Designing a minibinder against a Methanobacterium DUF2267 protein

The binder covers a largely helical surface of this DUF2267 domain-containing protein from Methanobacterium. Nonpolar side chains and a glycine form the middle of the patch, with polar residues and loops at either end.

Target sequence: MVKTAFSSIEKSTQKTKEWLHEMQDDLGWEDENMVYIAFRSVIQTLRDRLPLEEAIELGDELPMVMKGIYYEGYSTRHKPDKIKNREEFFQKVQEKTPKRPIKTEEATRAVFHLLENRLGGAGEIKQVRSNLPKDIQNLWKSSTSKK

Starting binder, 72 residues: DEDESRLIKMKVFLEFQDEFEKDVEALKDASPEEKEKFKKLFSKFKQLFKTNLDIEDEEFDYEEELMEEYLN

The two are predicted to dock like this:
Amino acid sequence: MVKTAFSSIEKSTQKTKEWLHEMQDDLGWEDENMVYIAFRSVIQTLRDRLPLEEAIELGDELPMVMKGIYYEGYSTRHKPDKIKNREEFFQKVQEKTPKRPIKTEEATRAVFHLLENRLGGAGEIKQVRSNLPKDIQNLWKSSTSKK
Amino acid sequence: DEDESRLIKMKVFLEFQDEFEKDVEALKDASPEEKEKFKKLFSKFKQLFKTNLDIEDEEFDYEEELMEEYLN
Repeated sequence: MVKTAFSSIEKSTQKTKEWLHEMQDDLGWEDENMVYIAFRSVIQTLRDRLPLEEAIELGDELPMVMKGIYYEGYSTRHKPDKIKNREEFFQKVQEKTPKRPIKTEEATRAVFHLLENRLGGAGEIKQVRSNLPKDIQNLWKSSTSKK
Repeated sequence: DEDESRLIKMKVFLEFQDEFEKDVEALKDASPEEKEKFKKLFSKFKQLFKTNLDIEDEEFDYEEELMEEYLN
């Protein structure tokens, strides 16, 4: 494979594709558009639940293209949203998903796994997680398996 | 009315501008194919910033001038 020099902007686009492909593999969904919509809906719900400082710090860790997805429609008025448990979180995710139900718990767990896998080494994900109600924090440990 | 989101979105745009300038500098000696690939990528980023971060078309005037001068 012959590669040319890659611009910083091109590298950000490629990294975003890698994140979404990892999420798709985790979910096992065939529809790439639904993976994108699920990612957008979950990350924006998380953004809206975090205190302003934490929302900005999470945004700073994202690739440039994902910052665009993350900050789309963001308003700091009336934030953080009053989300007290996972059911309320899932309801907000569904509200951001156009016109068809998705498996919101599965999508939420997949995004949280993605964030842990990509950003967990820096410690900022621990801070983001600790700002959430414990019921929602437990979604980061999605494994019911041998682990 | 005390919505700080506009400032946050503009700060992201300024980060883009910094990366764009570095990219143009790196590409001024590049092949025509590499330059054309970058122009197409810029168009996609411009659309992203306009639709998602509410950046006005006029905010891209500087970038358009740089591309016209150095990548054509």

Every structure and binding outcome here comes from computation, with nothing measured. Each mutant carries two replacements in the binder and is compared with the parent, the best design so far.

Q: What follows from K to R at position 37 and F to Y at position 38, both in helix 2? The lysine forms a salt bridge with target E10, and the phenylalanine lies against target S7 and I9.

A: The mutant is predicted to bind more tightly and becomes the parent. Y38 keeps the ring's contacts, while R37 only grazes target E10. These contacts do not explain the gain.

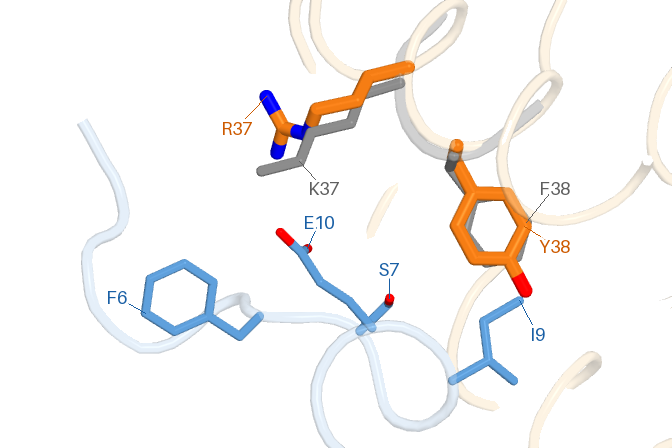
K to R at position 37 and F to Y at position 38 near target S7, I9 and E10, with old side chains gray, new ones orange and target residues blue. Only one of the repeated predictions is pictured each time, with dashes for its possible hydrogen bonds; some don't hold up in repeat predictions, and the text doesn't count them.

Q: What about Y to F at position 38 with N to I at position 52? The tyrosine touches target S7 and I9. The asparagine, in helix 2, touches target E72 and hydrogen-bonds to the backbone of target G68.

A: Predicted affinity is far lower, and the parent stays. The binder cannot be placed reliably. Since the starting design accommodates F38, suspicion falls on isoleucine, whose branched side chain cannot make that hydrogen bond.

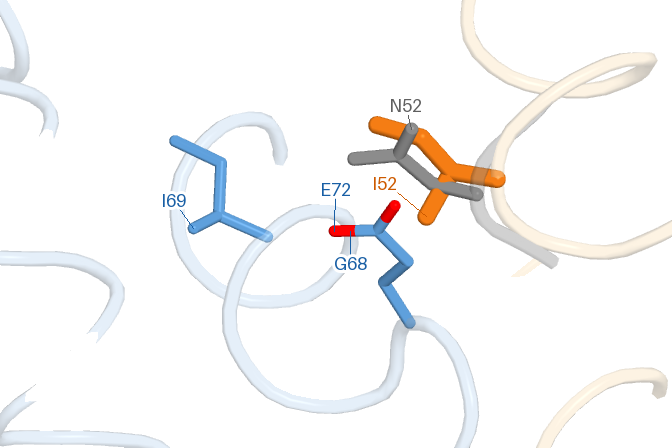
N to I at position 52, beside target G68, I69 and E72.

Q: Neither binder Q17 in helix 1 nor K44 in helix 2 has a steady target contact. What comes of Q to R at position 17 and K to F at position 44?

A: The pair is predicted to stabilize the complex greatly, and both replacements pass into the new parent. R17 makes no lasting contact, but F44 meets target V65, and binder F45 now reaches target T13. The ring probably extends the nonpolar interface, though its effect is not isolated.

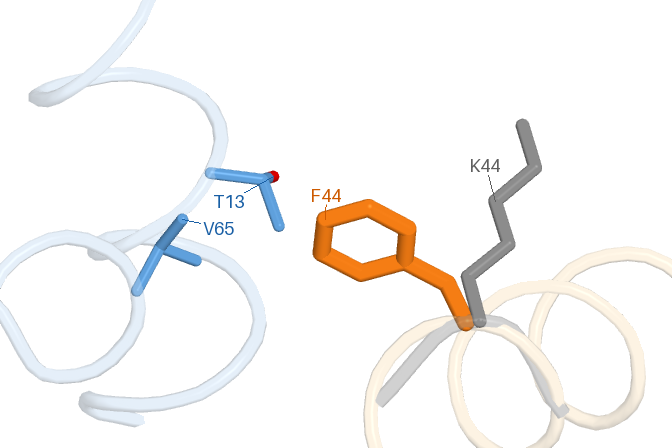
K to F at position 44, with target T13 and V65.

Q: How do D to S at position 1 and L to H at position 48 fare? The terminal aspartate has no regular partner, while the leucine in helix 2 rests against target V65 and G68.

A: Predicted affinity is about the same, so the parent is kept. S1 brushes target R77. H48 retains the leucine's contacts and hydrogen-bonds to the backbone of target V65, but binder N52 loses its bond to target G68. Gains and losses may cancel.

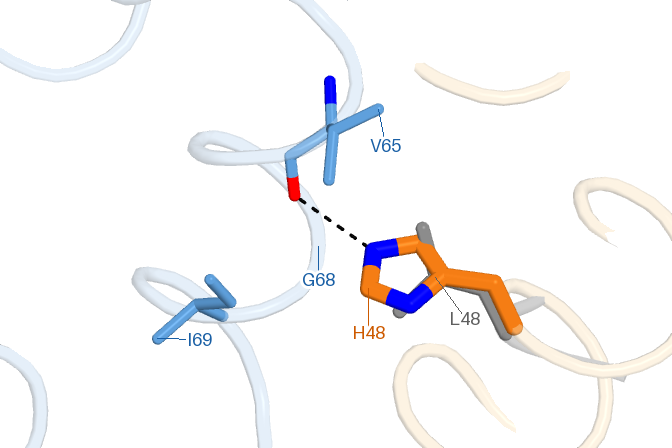
L to H at position 48, near target V65, G68 and I69.

Q: Helix 1 receives S to A at position 5 and E to G at position 15. The serine hydrogen-bonds to the backbone of target Y74, and the glutamate touches target M64 and pairs with target K67. What happens?

A: The mutant is predicted to bind more weakly and is dropped. A5 still touches target Y74, but the hydrogen bond and salt bridge disappear, and binder D3 loses its bonds to target T76. These losses could account for the result, as could glycine loosening the helix.

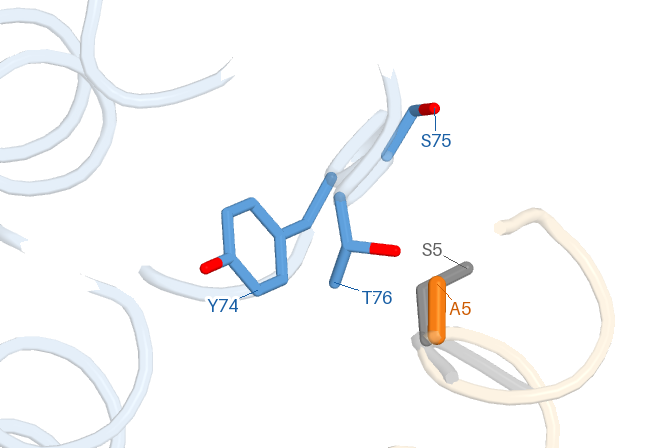
S to A at position 5, with target Y74, S75 and T76.

Q: Binder R37 forms a salt bridge with target E10, and L53 in helix 2 covers target G68 and Y71. What is the effect of R to A at position 37 with L to V at position 53?

A: This is expected to hurt badly and is not kept. No dependable arrangement emerges. Alanine removes the charge, and valine may be too short to cover the target's glycine.

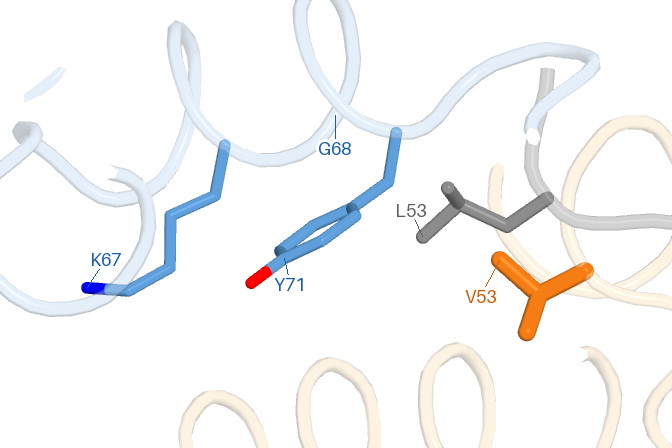
L to V at position 53, near target K67, G68 and Y71.

Q: Consider S to H at position 5 and E to T at position 19. The serine bonds to the backbone of target Y74, and the glutamate in helix 1 lies along target S7, S8 and I9. How does binding respond?

A: Predicted affinity falls sharply, leaving the parent in place. The binder's position becomes uncertain. Histidine may crowd the target loop, and threonine is shorter than glutamate and less suited to a helix.

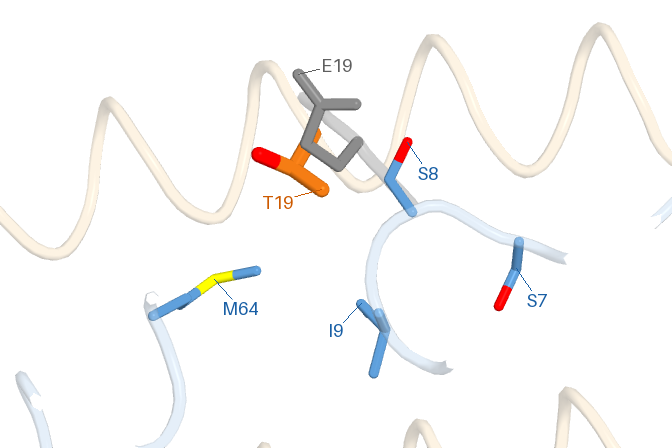
E to T at position 19, beside target S7, S8, I9 and M64.

Q: What do I to Q at position 8 and F to I at position 16 do? Within helix 1, the isoleucine contacts target I56 and Y71, and the phenylalanine contacts target I9 and M64.

A: They are predicted to destabilize the complex severely and are discarded. With no trustworthy model, one can only infer that a polar amide and a smaller side chain cover these nonpolar spots poorly.

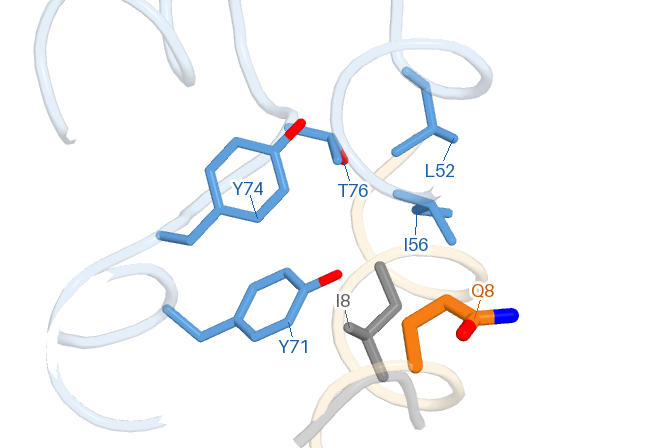
I to Q at position 8, with target L52, I56 and Y71.

Q: What results from D to N at position 3 and F to Y at position 44? The aspartate, in the opening loop, hydrogen-bonds to target S75 and T76 and touches target R77. The phenylalanine meets target V65.

A: Binding is predicted to be much weaker, and the parent stands. N3 has no lasting contact, although neighboring binder residues form bonds to target T76. Y44 only skims target V65. The loop may need its negative charge here, and the added hydroxyl may suit valine poorly.

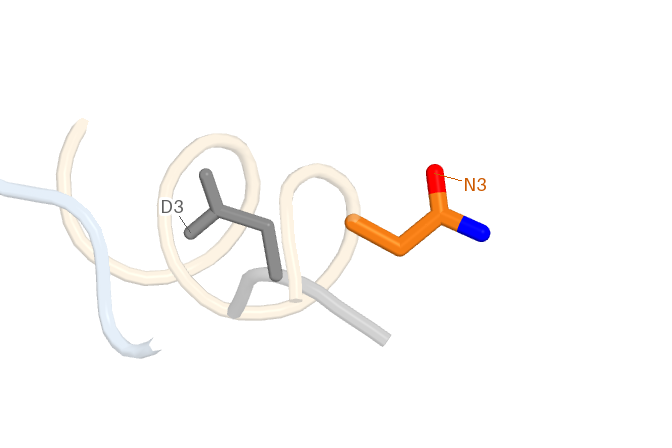
D to N at position 3, with the old binder laid onto the new pose and no target residue close enough to draw.

Q: Binder I8 touches target I56 and Y71, while F45 in helix 2 sits among target I9, T13, M64 and V65. How do I to M at position 8 and F to W at position 45 compare?

A: Predicted affinity is far below the parent's, so neither is retained. The complex has no well-defined geometry. Both residues remain nonpolar, which suggests that shape matters: tryptophan may overfill its site, or flexible methionine may fit less snugly.

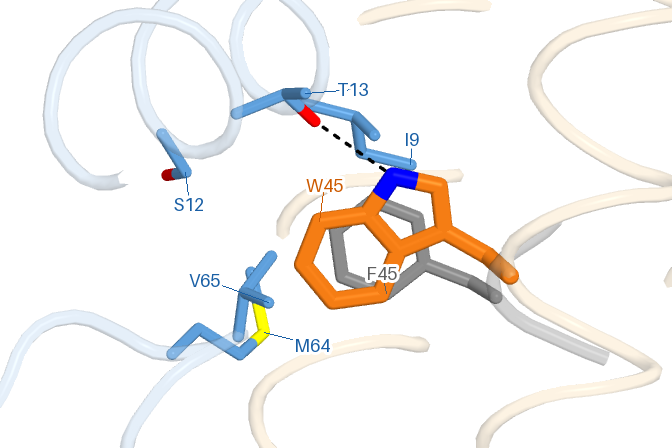
F to W at position 45, among target I9, T13, M64 and V65.

Q: What about E to D at position 2 with L to R at position 53? The loop glutamate grazes target T76 and R77, and the leucine covers target G68 and Y71.

A: The pair is expected to hurt greatly and is set aside. Docking is unreliable. A long, charged arginine plausibly suits the flat glycine and tyrosine surface poorly, though the aspartate may contribute.

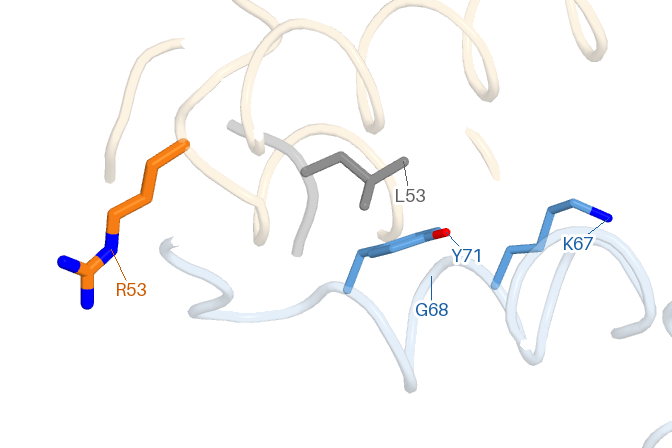
L to R at position 53 near target K67, G68 and Y71, with the mutant laid onto the parent's pose.

Q: Binder D3 bonds to target S75 and T76. Binder K9, in helix 1, lies against target Y71 and bonds to the backbone of target Y74. What follows from D to E at position 3 and K to M at position 9?

A: A large destabilization is predicted, and the parent remains. The binding mode is unresolved. Glutamate keeps the charge but may overshoot its partners, and methionine lacks lysine's hydrogen-bond donor.

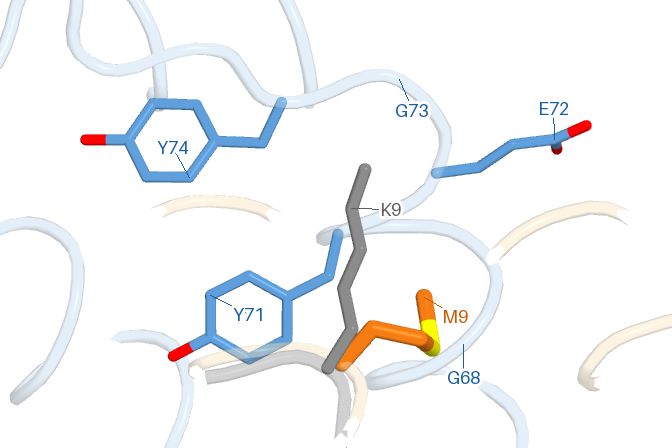
K to M at position 9, near target Y71, G73 and Y74.

Q: How does the design take E to M at position 19 and L to A at position 41? The glutamate runs along target S7, S8 and I9, and the leucine in helix 2 touches target I9 and E10.

A: Predicted affinity is essentially unchanged, and the parent is retained. M19 touches target S8 and I9, A41 still reaches target I9, and binder D23 shifts its hydrogen bonding from target S7 to S8. Length may matter more than charge at position 19.

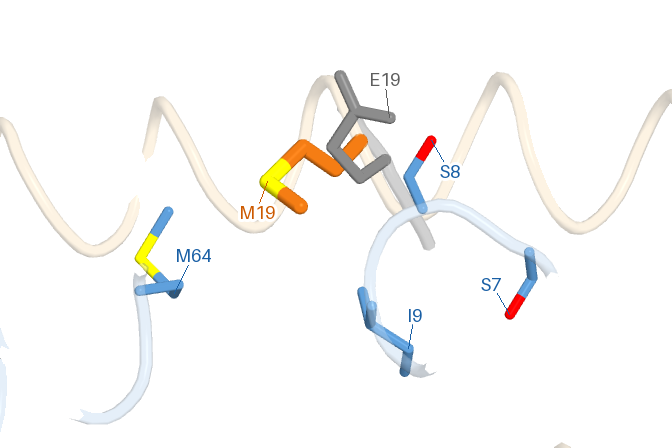
E to M at position 19, with target S7, S8, I9 and M64.

Q: Binder R37 pairs with target E10, and N52 bonds to the backbone of target G68. What comes of R to K at position 37 and N to L at position 52?

A: The mutant is predicted to bind more weakly and is not adopted. K37 preserves the salt bridge. L52 touches target G68, I69 and E72 without the hydrogen bond, and binder F45 loses target T13. Together with the isoleucine mutant, this suggests that position 52 prefers a polar residue.

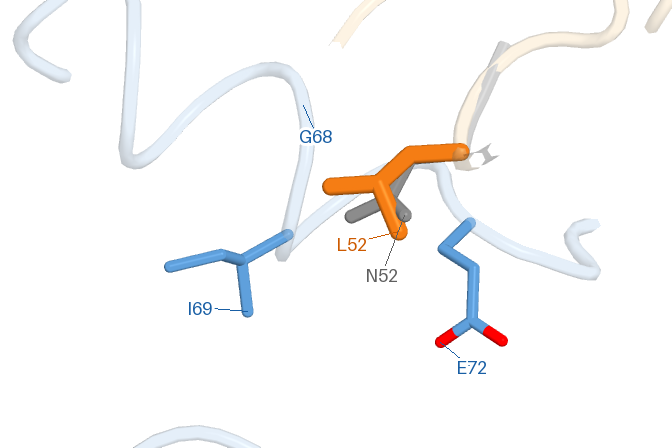
N to L at position 52, beside target G68, I69 and E72.

Q: What happens with E to D at position 2 and E to N at position 19? The first glutamate brushes target T76 and R77, and the second lines target S7, S8 and I9.

A: Predicted affinity is much lower, and the parent holds. D2 bonds to target S75, while binder D3 loses that partner and its bond to the backbone of target T76. N19 bonds to target S8 but no longer reaches S7 or I9. The new bonds apparently cannot offset a disturbed loop and shorter reach.

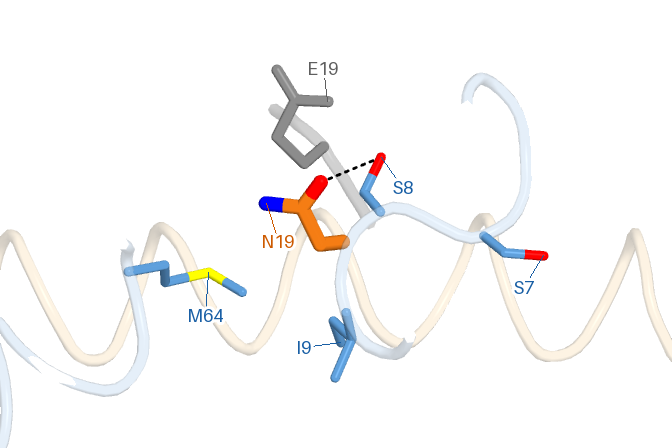
E to N at position 19, near target S7, S8, I9 and M64.

Q: Binder F16 contacts target I9 and M64, and L53 contacts target G68 and Y71. What do F to Y at position 16 and L to H at position 53 bring?

A: They are predicted to destabilize the complex strongly and are left behind. No convincing placement is found. Each brings a polar group to a largely nonpolar contact, where burying it is probably costly.

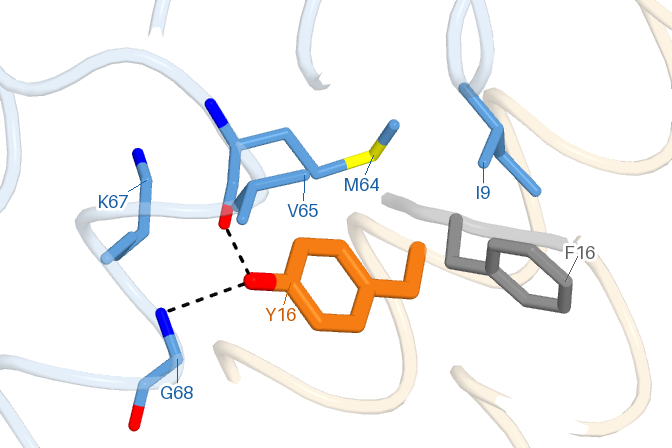
F to Y at position 16, with target I9, M64 and V65.

Q: And Y to F at position 38 with L to V at position 53? In this parent the tyrosine only grazes target I9, while the leucine covers target G68 and Y71.

A: Much weaker binding is predicted, so the parent stays. The interface cannot be modelled with confidence. Valine is the likelier cause, since it also appears in an earlier mutant with this outcome, though so does the return to phenylalanine, which the starting design tolerates.

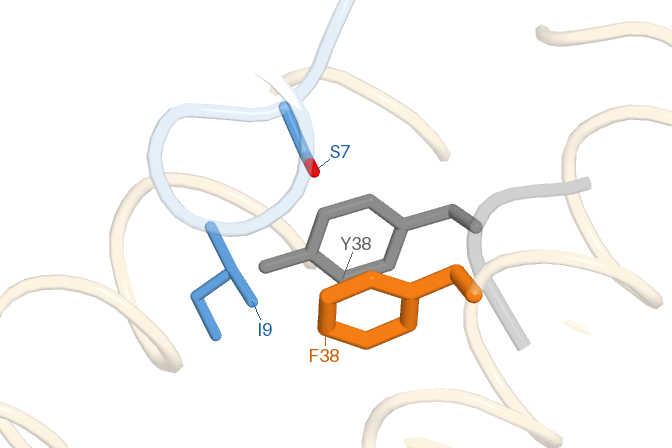
Y to F at position 38, near target S7 and I9.

Q: What is the effect of K to L at position 9 and L to R at position 27, both in helix 1? The lysine touches target Y71 and bonds to the backbone of target Y74, while the leucine has no steady target contact.

A: The pair is expected to hurt severely and is not carried forward. The binder's location is again uncertain. Like methionine, leucine cannot supply lysine's hydrogen bond, and R27 might disturb the binder's own fold.

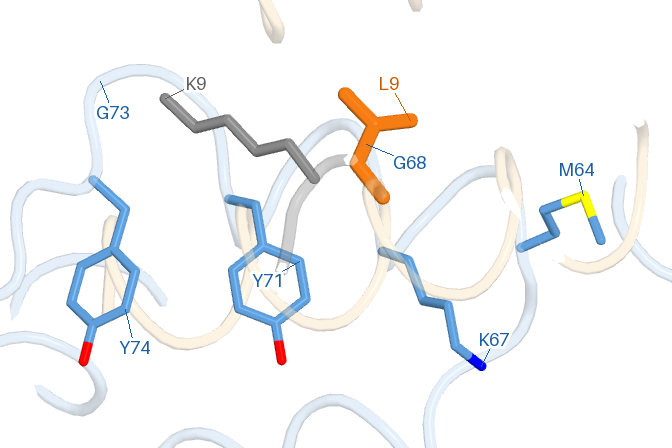
K to L at position 9 near target Y71 and Y74, with the mutant laid onto the parent's pose.

The best design overall is the third mutant, which differs from the start by binder R17, R37, Y38 and F44. It has a confidently modelled interface and is predicted to bind far more tightly than the starting design.

Final sequence: DEDESRLIKMKVFLEFRDEFEKDVEALKDASPEEKERYKKLFSFFKQLFKTNLDIEDEEFDYEEELMEEYLN

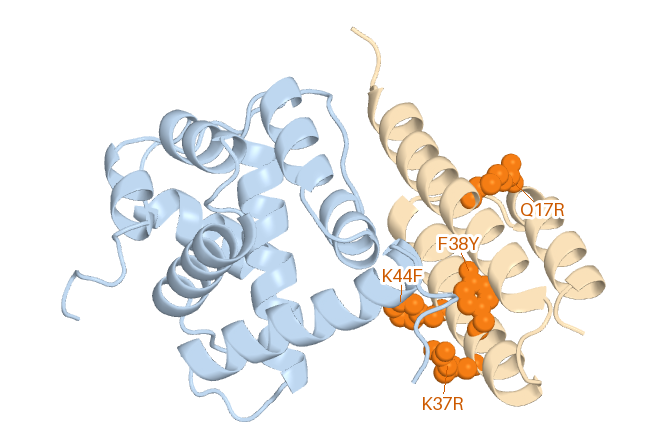
The whole final complex, with the target pale blue, the binder pale orange and side chains that differ from the start as orange spheres.

The predictions favor a closely fitted nonpolar center: binder F16, F44, F45 and F49 over target I9, M64 and V65, with binder I8 and L53 flanking target Y71. Around it, they favor binder D3, S5 and K9 bonding to the target loop from Y74 to T76, binder N52 beside target G68, an acid at position 15 for target K67, a base at position 37 for target E10, and a long side chain at position 19. Positions 41 and 48 appear more forgiving.

Because replacements come in pairs, individual preferences remain inferences. The predictions argue against resizing the central side chains or making them polar, against nonpolar residues at positions 9 and 52, and against changes that pull binder D3 away from the target loop.